The starting design is a 93-residue minibinder that lays its β-sheet against the strands of a conserved membrane family protein from Mycobacteroides abscessus, or possibly one domain of it. All structures and binding outcomes here are computed, not measured.

Target: MSPKGAPKLPSFAPKHVVYMVFGESAGTGTLTYLDVDSRPHRVDFTTLPWTHEEVTTRTSMLANLMAQSTGDELGCRIIVNGEVRDEQVQSREQGSVACKVKSA

Starting design: DDEIYPLRVFVTYDDDDNRVEPVERKPVRKRLIRREARRIARRVARRARRRGRRNFTVNILFDGPRGPLILFMYEYDLDDNGTYKVTVGVAER

The predicted pose of the binder on its target:
């Protein structure tokens, strides 16, 4: 049992940034995301959904996610501590999507 | 010293449902990538301005099989004077 009046964690509580790329008709493709250190990572995919989590104790991070695929209805989503902060869907075939949260 | 990198361009419009279209370019020499990124960003931004976009980001990705993954992020925000403020970010693996 936590002590009575246990303090709420300060601004250092872990922040969970979840990247998602989704789409049943999107086919295969590639995506790029920024990690907590603002380093880009490329992932080639043949199946979706793709999900990836970054965890940080910093006050913010730039969350940036870009994807392209062979099919249609490709989507991306950025979730910060359970809240959807950006979501986009491209309806065109061979399309691209991008999601961004400047101060996640 | 002159590795050639594929180039992809993504544009995000914050205020409607139009989303990034990849624009693949021929490879660019490594030492010219910043200059090429600026040139592309200016061209794309001019088109966005003509379409009345007030806030948008031009993501310019250099990505090659053996080279570094480098992302240039040009963020354009229209101010009250009708001048776009431009912020440039660079992310490199």
């Amino acid at each position: 049992m936590s002590p009575k009046g246990a303090p709420k964690l300060p601004s250092f509580a872990p922040k969970h940034v979840v990247y998602m790329v989704f789409g049943e008709s999107a086919g295969t493709g590639t995506l790029t995301y920024l990690d907590v250190d603002s380093r880009p990572h490329r992932v080639d995919f043949t199946t979706l959904p793709w999900t990836h989590e970054e965890v940080t104790t910093r006050t913010s991070m730039l969350a940036n996610l870009m994807a392209q695929s062979t099919g249609d209805e490709l989507g991306c989503r950025i979730i910060v501590n359970g809240e959807v902060r950006d979501e986009q869907v491209q309806s065109r075939e061979q399309g691209s999507v991008a999601c961004k949260v400047k101060s996640a | 010293d002159d590795e050639i990198y594929p180039l992809r361009v993504f544009v995000t419009y914050d205020d409607d449902d139009n989303r990034v279209e990849p624009v693949e370019r021929k490879p660019v020499r490594k030492r010219l990538i910043r200059r090429e990124a600026r040139r592309i960003a200016r061209r794309v931004a001019r088109r966005a301005r003509r379409r009345g976009r007030r806030n948008f980001t031009v993501n310019i990705l250099f990505d090659g099989p053996r080279g570094p993954l480098i992302l240039f992020m040009y963020e354009y925000d229209l101010d009250d004077n009708g001048t776009y403020k431009v912020t440039v970010g660079v992310a490199e693996r």

The binder's Phe10, Asn59 and Leu71 gather around target Met66, while its Leu69 covers Pro40, His41 and Arg42. Binder Arg8, Val20 and Leu61 rest on target Gln68, Ser96/Ala98 and Thr32, respectively. Binder Asp63 and Glu75 form salt bridges with target Arg42 and Lys102.

## Variant 1

P22W, L61R, L71F and E75D seem to diminish predicted affinity sharply. No reliable pose emerges. Putting a charge against target Thr32, enlarging the side chain on Met66 or shortening the acid that reaches Lys102 could each contribute.

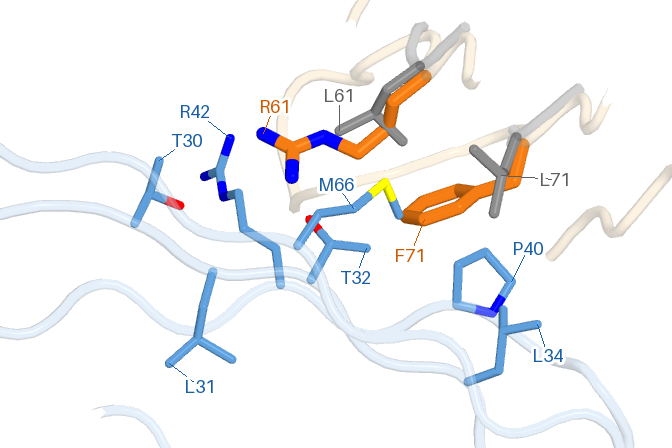
L71F and L61R near target Thr32 and Met66, with old side chains gray, new ones orange and target residues blue. Only one of the repeated predictions is pictured each time, with dashes for its possible hydrogen bonds; only those that persist from model to model count as bonds in the text.

## Variant 2

Assuming the binder acquires P22L and L32F, the complex is predicted to be more stable. Binder Pro22 only grazes target Ser96, and neither new residue makes a lasting contact, so the interface does not explain the gain. Leucine may suit the strand better than proline. This becomes the best design so far.

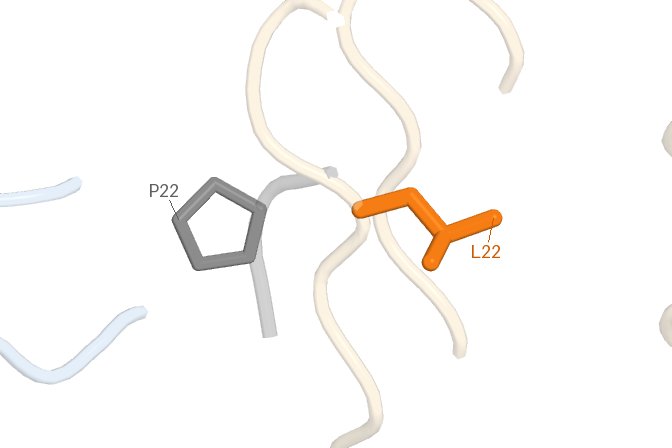
P22L, with no target residue close enough to be drawn.

## Variant 3

F10Y, A91R, E92N and R93L appear to impair modelled binding severely. The binder has no dependable placement. Tyrosine adds a hydroxyl to the ring that lay on target Met66 and Ser96, and arginine may crowd target Leu34, but these effects cannot be separated.

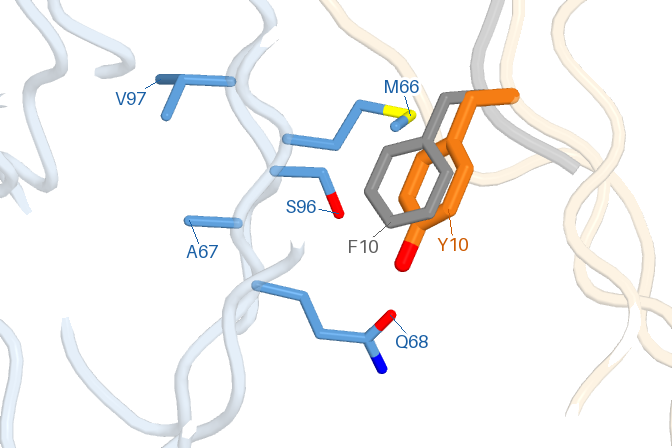
F10Y beside target Met66, Gln68 and Ser96.

## Variant 4

R8V, L71I, E92A and R93I seem to weaken predicted affinity greatly. The pose is uncertain. Of the replaced residues, only binder Leu71 is well packed, against target Met66, and isoleucine's branch near the backbone may fit there less well.

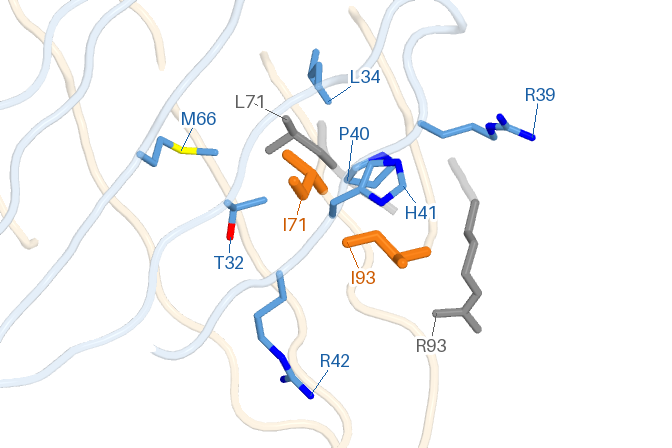
L71I and R93I with target Pro40 and Met66.

## Variant 5

With T12V, D63E, E92R and R93N, the complex is expected to be much more stable. Binder Glu63 keeps the salt bridge to target Arg42, and Asn93 settles on Pro40, which arginine only brushed. Binder Val12 and Arg92 remain marginal contacts.

Elsewhere, binder Arg8 packs against target Gln68 and Arg19 pairs with Asp86, while binder Asn59 loses its hydrogen bond to Asn64. No single mutation can be credited, and all four carry forward.

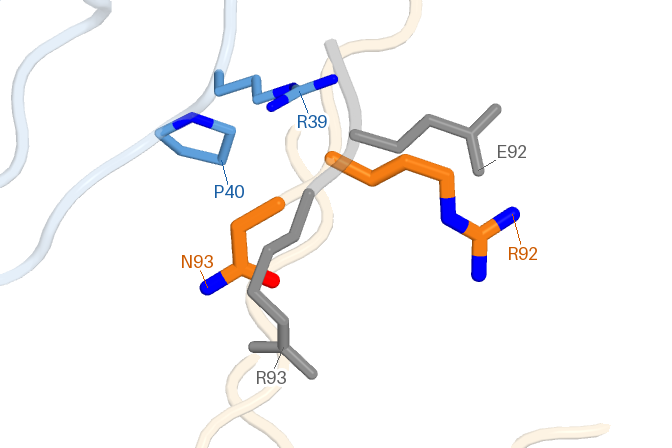
E92R and R93N beside target Arg39 and Pro40.

## Variant 6

N18F, L69V, L71R and N93H appear to harm predicted binding badly. No clear binding mode results. Valine offers less surface to target Pro40, His41 and Arg42, and arginine brings a charge to nonpolar Met66, both plausible costs.

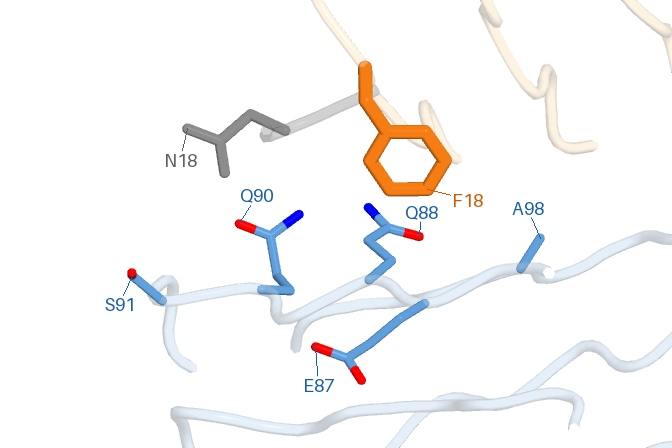
N18F near target Gln88, Gln90 and Ala98.

## Variant 7

V20I, E75R, A91Q and R92E seem to lower computed affinity steeply. The model cannot place the binder with confidence. E75R turns the salt-bridge partner of target Lys102 into a like charge, and isoleucine may overfill binder Val20's seat on Ser96, Val97 and Ala98.

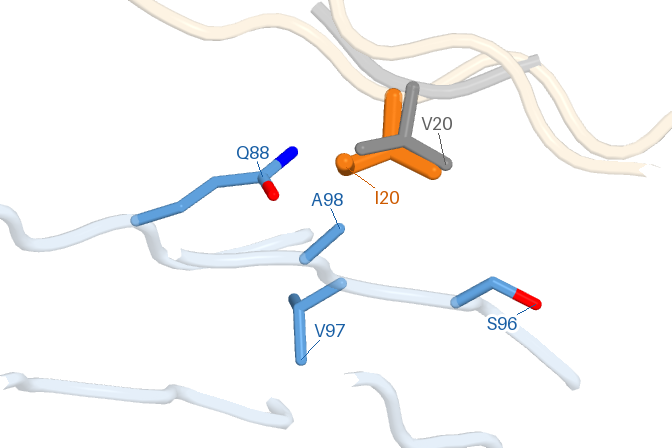
V20I against target Gln88, Ser96, Val97 and Ala98.

## Variant 8

If the binder takes on R8V and L61N, the complex should be far less stable in the model. The pose is unresolved. Valine cannot reproduce binder Arg8's hydrogen bond to target Gln68, and asparagine replaces a hydrophobic contact on Thr32 with a polar group.

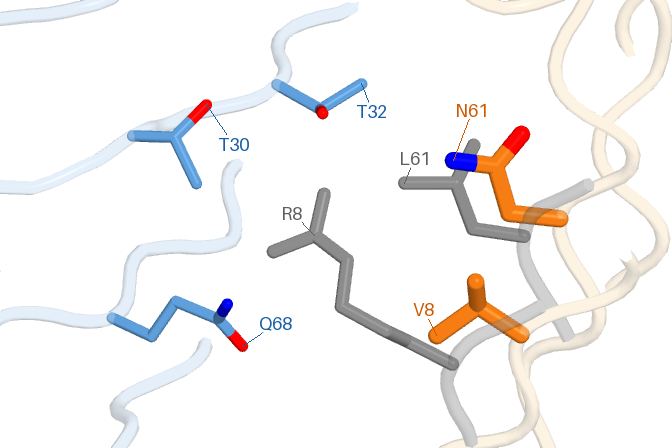
R8V and L61N with target Thr30, Thr32 and Gln68.

## Variant 9

N18S, L71F, Y84F and N93R appear to impair predicted binding strongly. Binder Phe71 extends beyond target Met66 to Leu34, Pro40 and Asn64, but Arg93 only skims Pro40. Binder Arg8 lifts from target Gln68, Leu69 from Arg42 and Arg19 from Asp86, suggesting that the bulkier ring may disturb the wider fit.

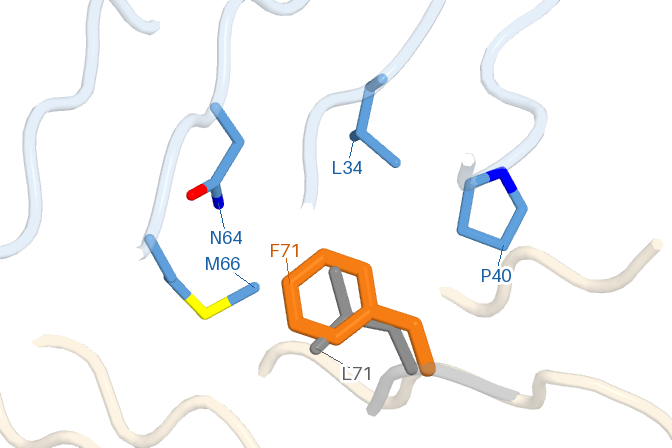
L71F among target Leu34, Pro40, Asn64 and Met66.

## Variant 10

P6D and N93R seem to reduce modelled affinity markedly. Binder position 6 stays off the target, while Arg93 spreads over target Arg39, Pro40 and His41 and hydrogen-bonds to the Pro40 backbone. Binder Arg8's packing and Arg19's salt bridge disappear. A positive charge beside target Arg39 may be unfavorable, though P6D could also matter.

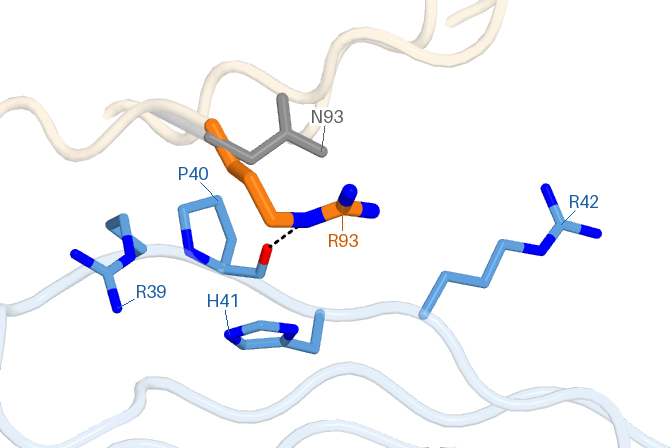
N93R alongside target Arg39, Pro40, His41 and Arg42.

## Variant 11

Given R8W and F10H, the complex is predicted to be far less stable. Binder Trp8 retains the packing and hydrogen bond at target Gln68, and His10 adds Ala98 to Met66 and Ser96. Binder Val20 loses Ala98, however, and Arg19 loses Asp86. Histidine may be too polar for this patch.

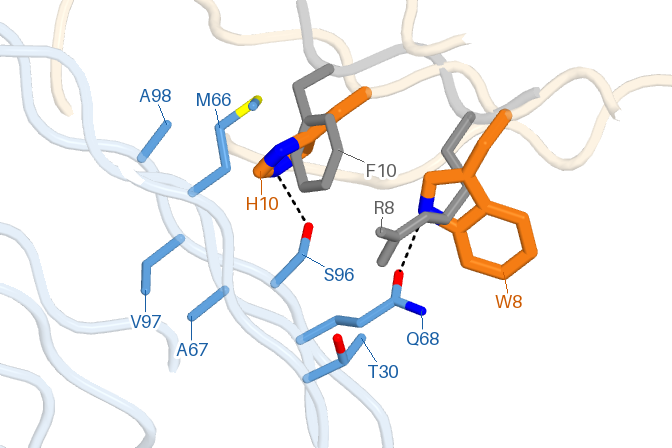
F10H and R8W facing target Met66, Gln68, Ser96 and Ala98.

## Variant 12

V11I, D14E, N18G and F56L appear to improve predicted binding. Binder Glu14 forms a salt bridge with target Lys100 that the shorter aspartate lacked, a plausible source of the gain. Binder Gly18 just grazes Gln88, while Ile11 and Leu56 make no lasting contact. Binder Leu22 now packs against target Gln68, and the Arg19 salt bridge lapses. This becomes the best design so far.

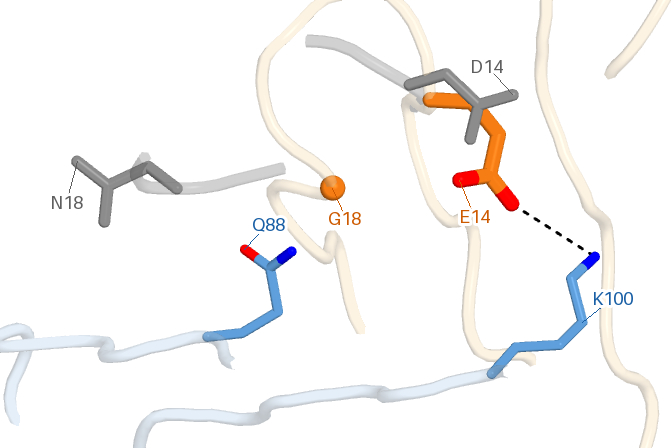
N18G and D14E with target Gln88 and Lys100.

## Variant 13

R8N and L69W seem to cut computed affinity substantially. Neither new residue holds the target, so binder position 8 gives up Gln68 and position 69 gives up Pro40, His41 and Arg42. The binder shifts, perhaps because tryptophan is too large for that surface.

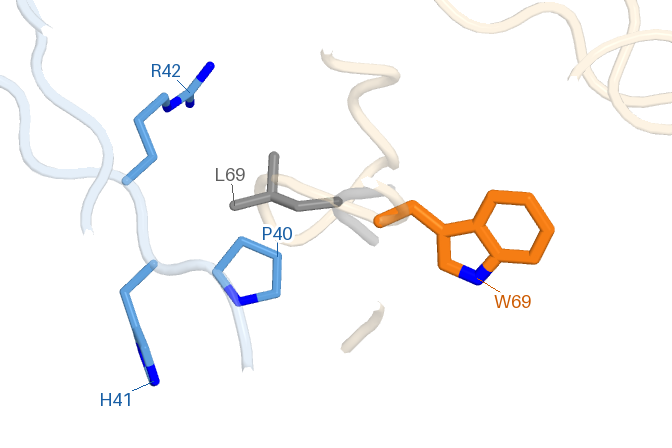
L69W near target Pro40, His41 and Arg42.

## Variant 14

Assuming the binder gains R92H and N93Y, the modelled complex will be much less stable. Binder position 92 remains peripheral. Tyr93 covers target Arg39, Pro40 and His41 but lacks Asn93's hydrogen bond to the Pro40 backbone, so broader contact apparently does not compensate.

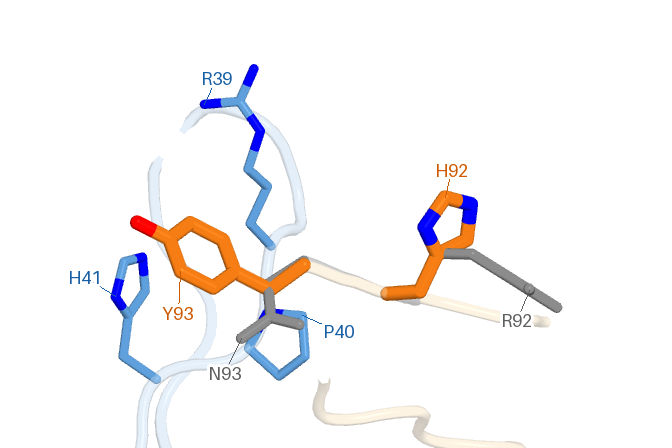
N93Y and R92H beside target Arg39, Pro40 and His41.

## Variant 15

V12A, L22K, E24L and L71K appear to damage predicted binding heavily. No convincing pose is found. Alanine trims the side chain on target Ala98, and lysines replace the leucines on Gln68 and Met66, probably eroding hydrophobic packing.

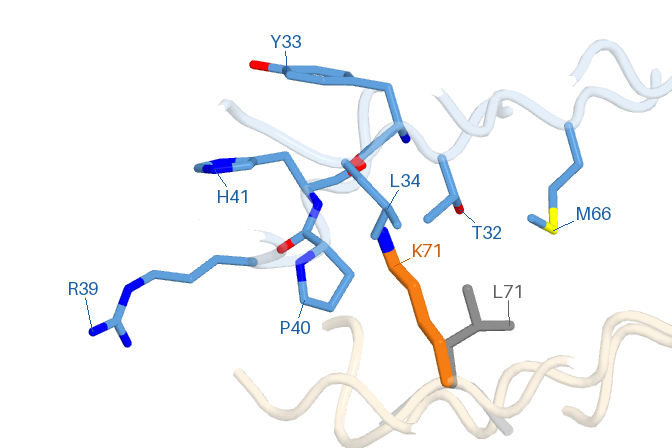
L71K near target Leu34, Pro40 and Met66.

## Variant 16

E14R, E24R, E63N and L71N seem to diminish expected affinity drastically. The binder's position is ill-defined. The mutations remove the acids paired with target Lys100 and Arg42 and put an amide where leucine met Met66, any of which could be costly.

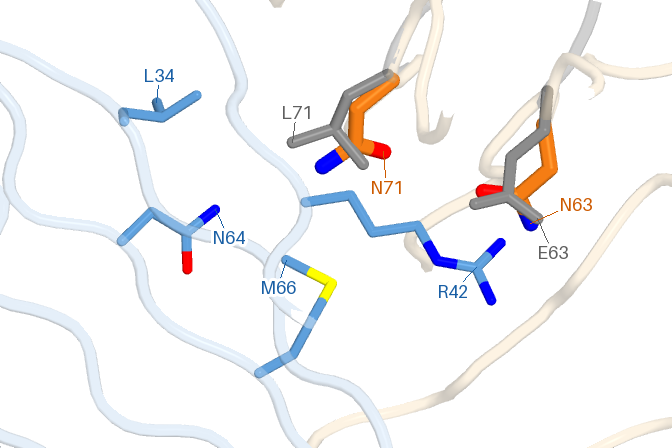
L71N and E63N with target Arg42, Asn64 and Met66.

## Variant 17

With D17E and M73E, the complex is predicted to be far less stable. Binder position 17 loses its backbone hydrogen bond to target Gln88. Glu73 only brushes target Leu62, where methionine packed, and the pose shifts. A carboxylate is probably a poor partner for that leucine.

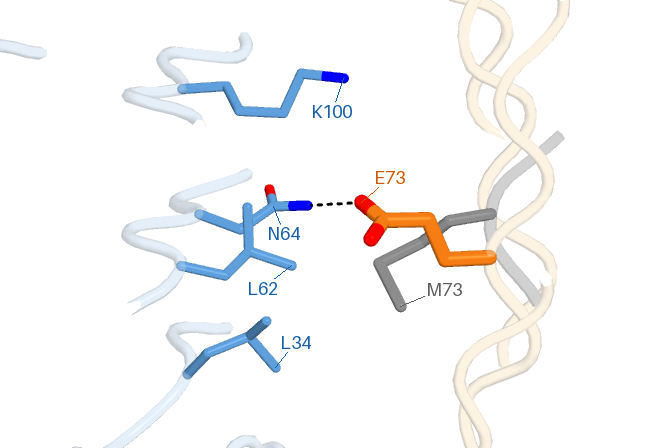
M73E near target Leu34, Leu62, Asn64 and Lys100.

## Variant 18

E14L, V20A, L22V and L61I appear to impair modelled binding. Binder Leu14 cannot pair with target Lys100, although Glu75 takes up that salt bridge. Binder Ala20 keeps only target Val97, Val22 stays on Gln68, and Ile61 trades Thr32 for Met66. Thinner packing may contribute to the loss.

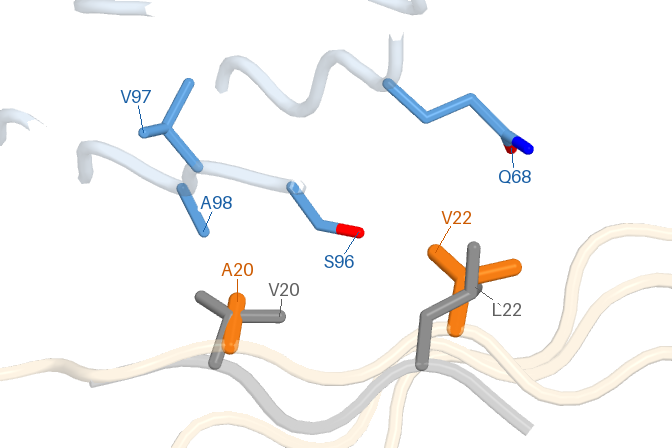
V20A and L22V with target Gln68, Ser96, Val97 and Ala98.

## What the predictions favor

Variant 12 is the best design overall, with a confidently modelled interface and much stronger predicted binding than the start. It carries V11I, T12V, D14E, N18G, P22L, L32F, F56L, D63E, E92R and R93N.

Final design: DDEIYPLRVFIVYEDDDGRVELVERKPVRKRFIRREARRIARRVARRARRRGRRNLTVNILFEGPRGPLILFMYEYDLDDNGTYKVTVGVARN

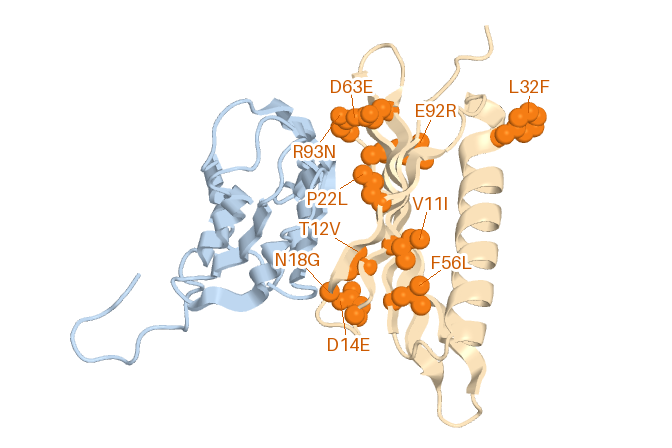
The final complex, with the target pale blue, the binder pale orange and side chains that differ from the start as orange spheres.

Because mutations always come in groups, preferences at single positions are inferences. The predictions favor a hydrophobic center, with binder Phe10 and Leu71 on target Met66, Leu61 on Thr32, Leu69 across Pro40 to Arg42, and Met73 on Leu62. Binder valines at 12 and 20 suit the shallow surface around target Ala98.

Around this center, they favor glutamates at binder positions 14, 63 and 75, facing target Lys100, Arg42 and Lys102. Binder Arg8 and Leu22 cover target Gln68, and a compact, polar Asn93 hydrogen-bonds to the Pro40 backbone.

The models disfavor polar groups in the hydrophobic center, removal or reversal of those acids, and larger side chains at binder positions 69, 71 and 93. Every variant that replaces binder Arg8 or Leu71 fares much worse, even when the new residue touches more of the target.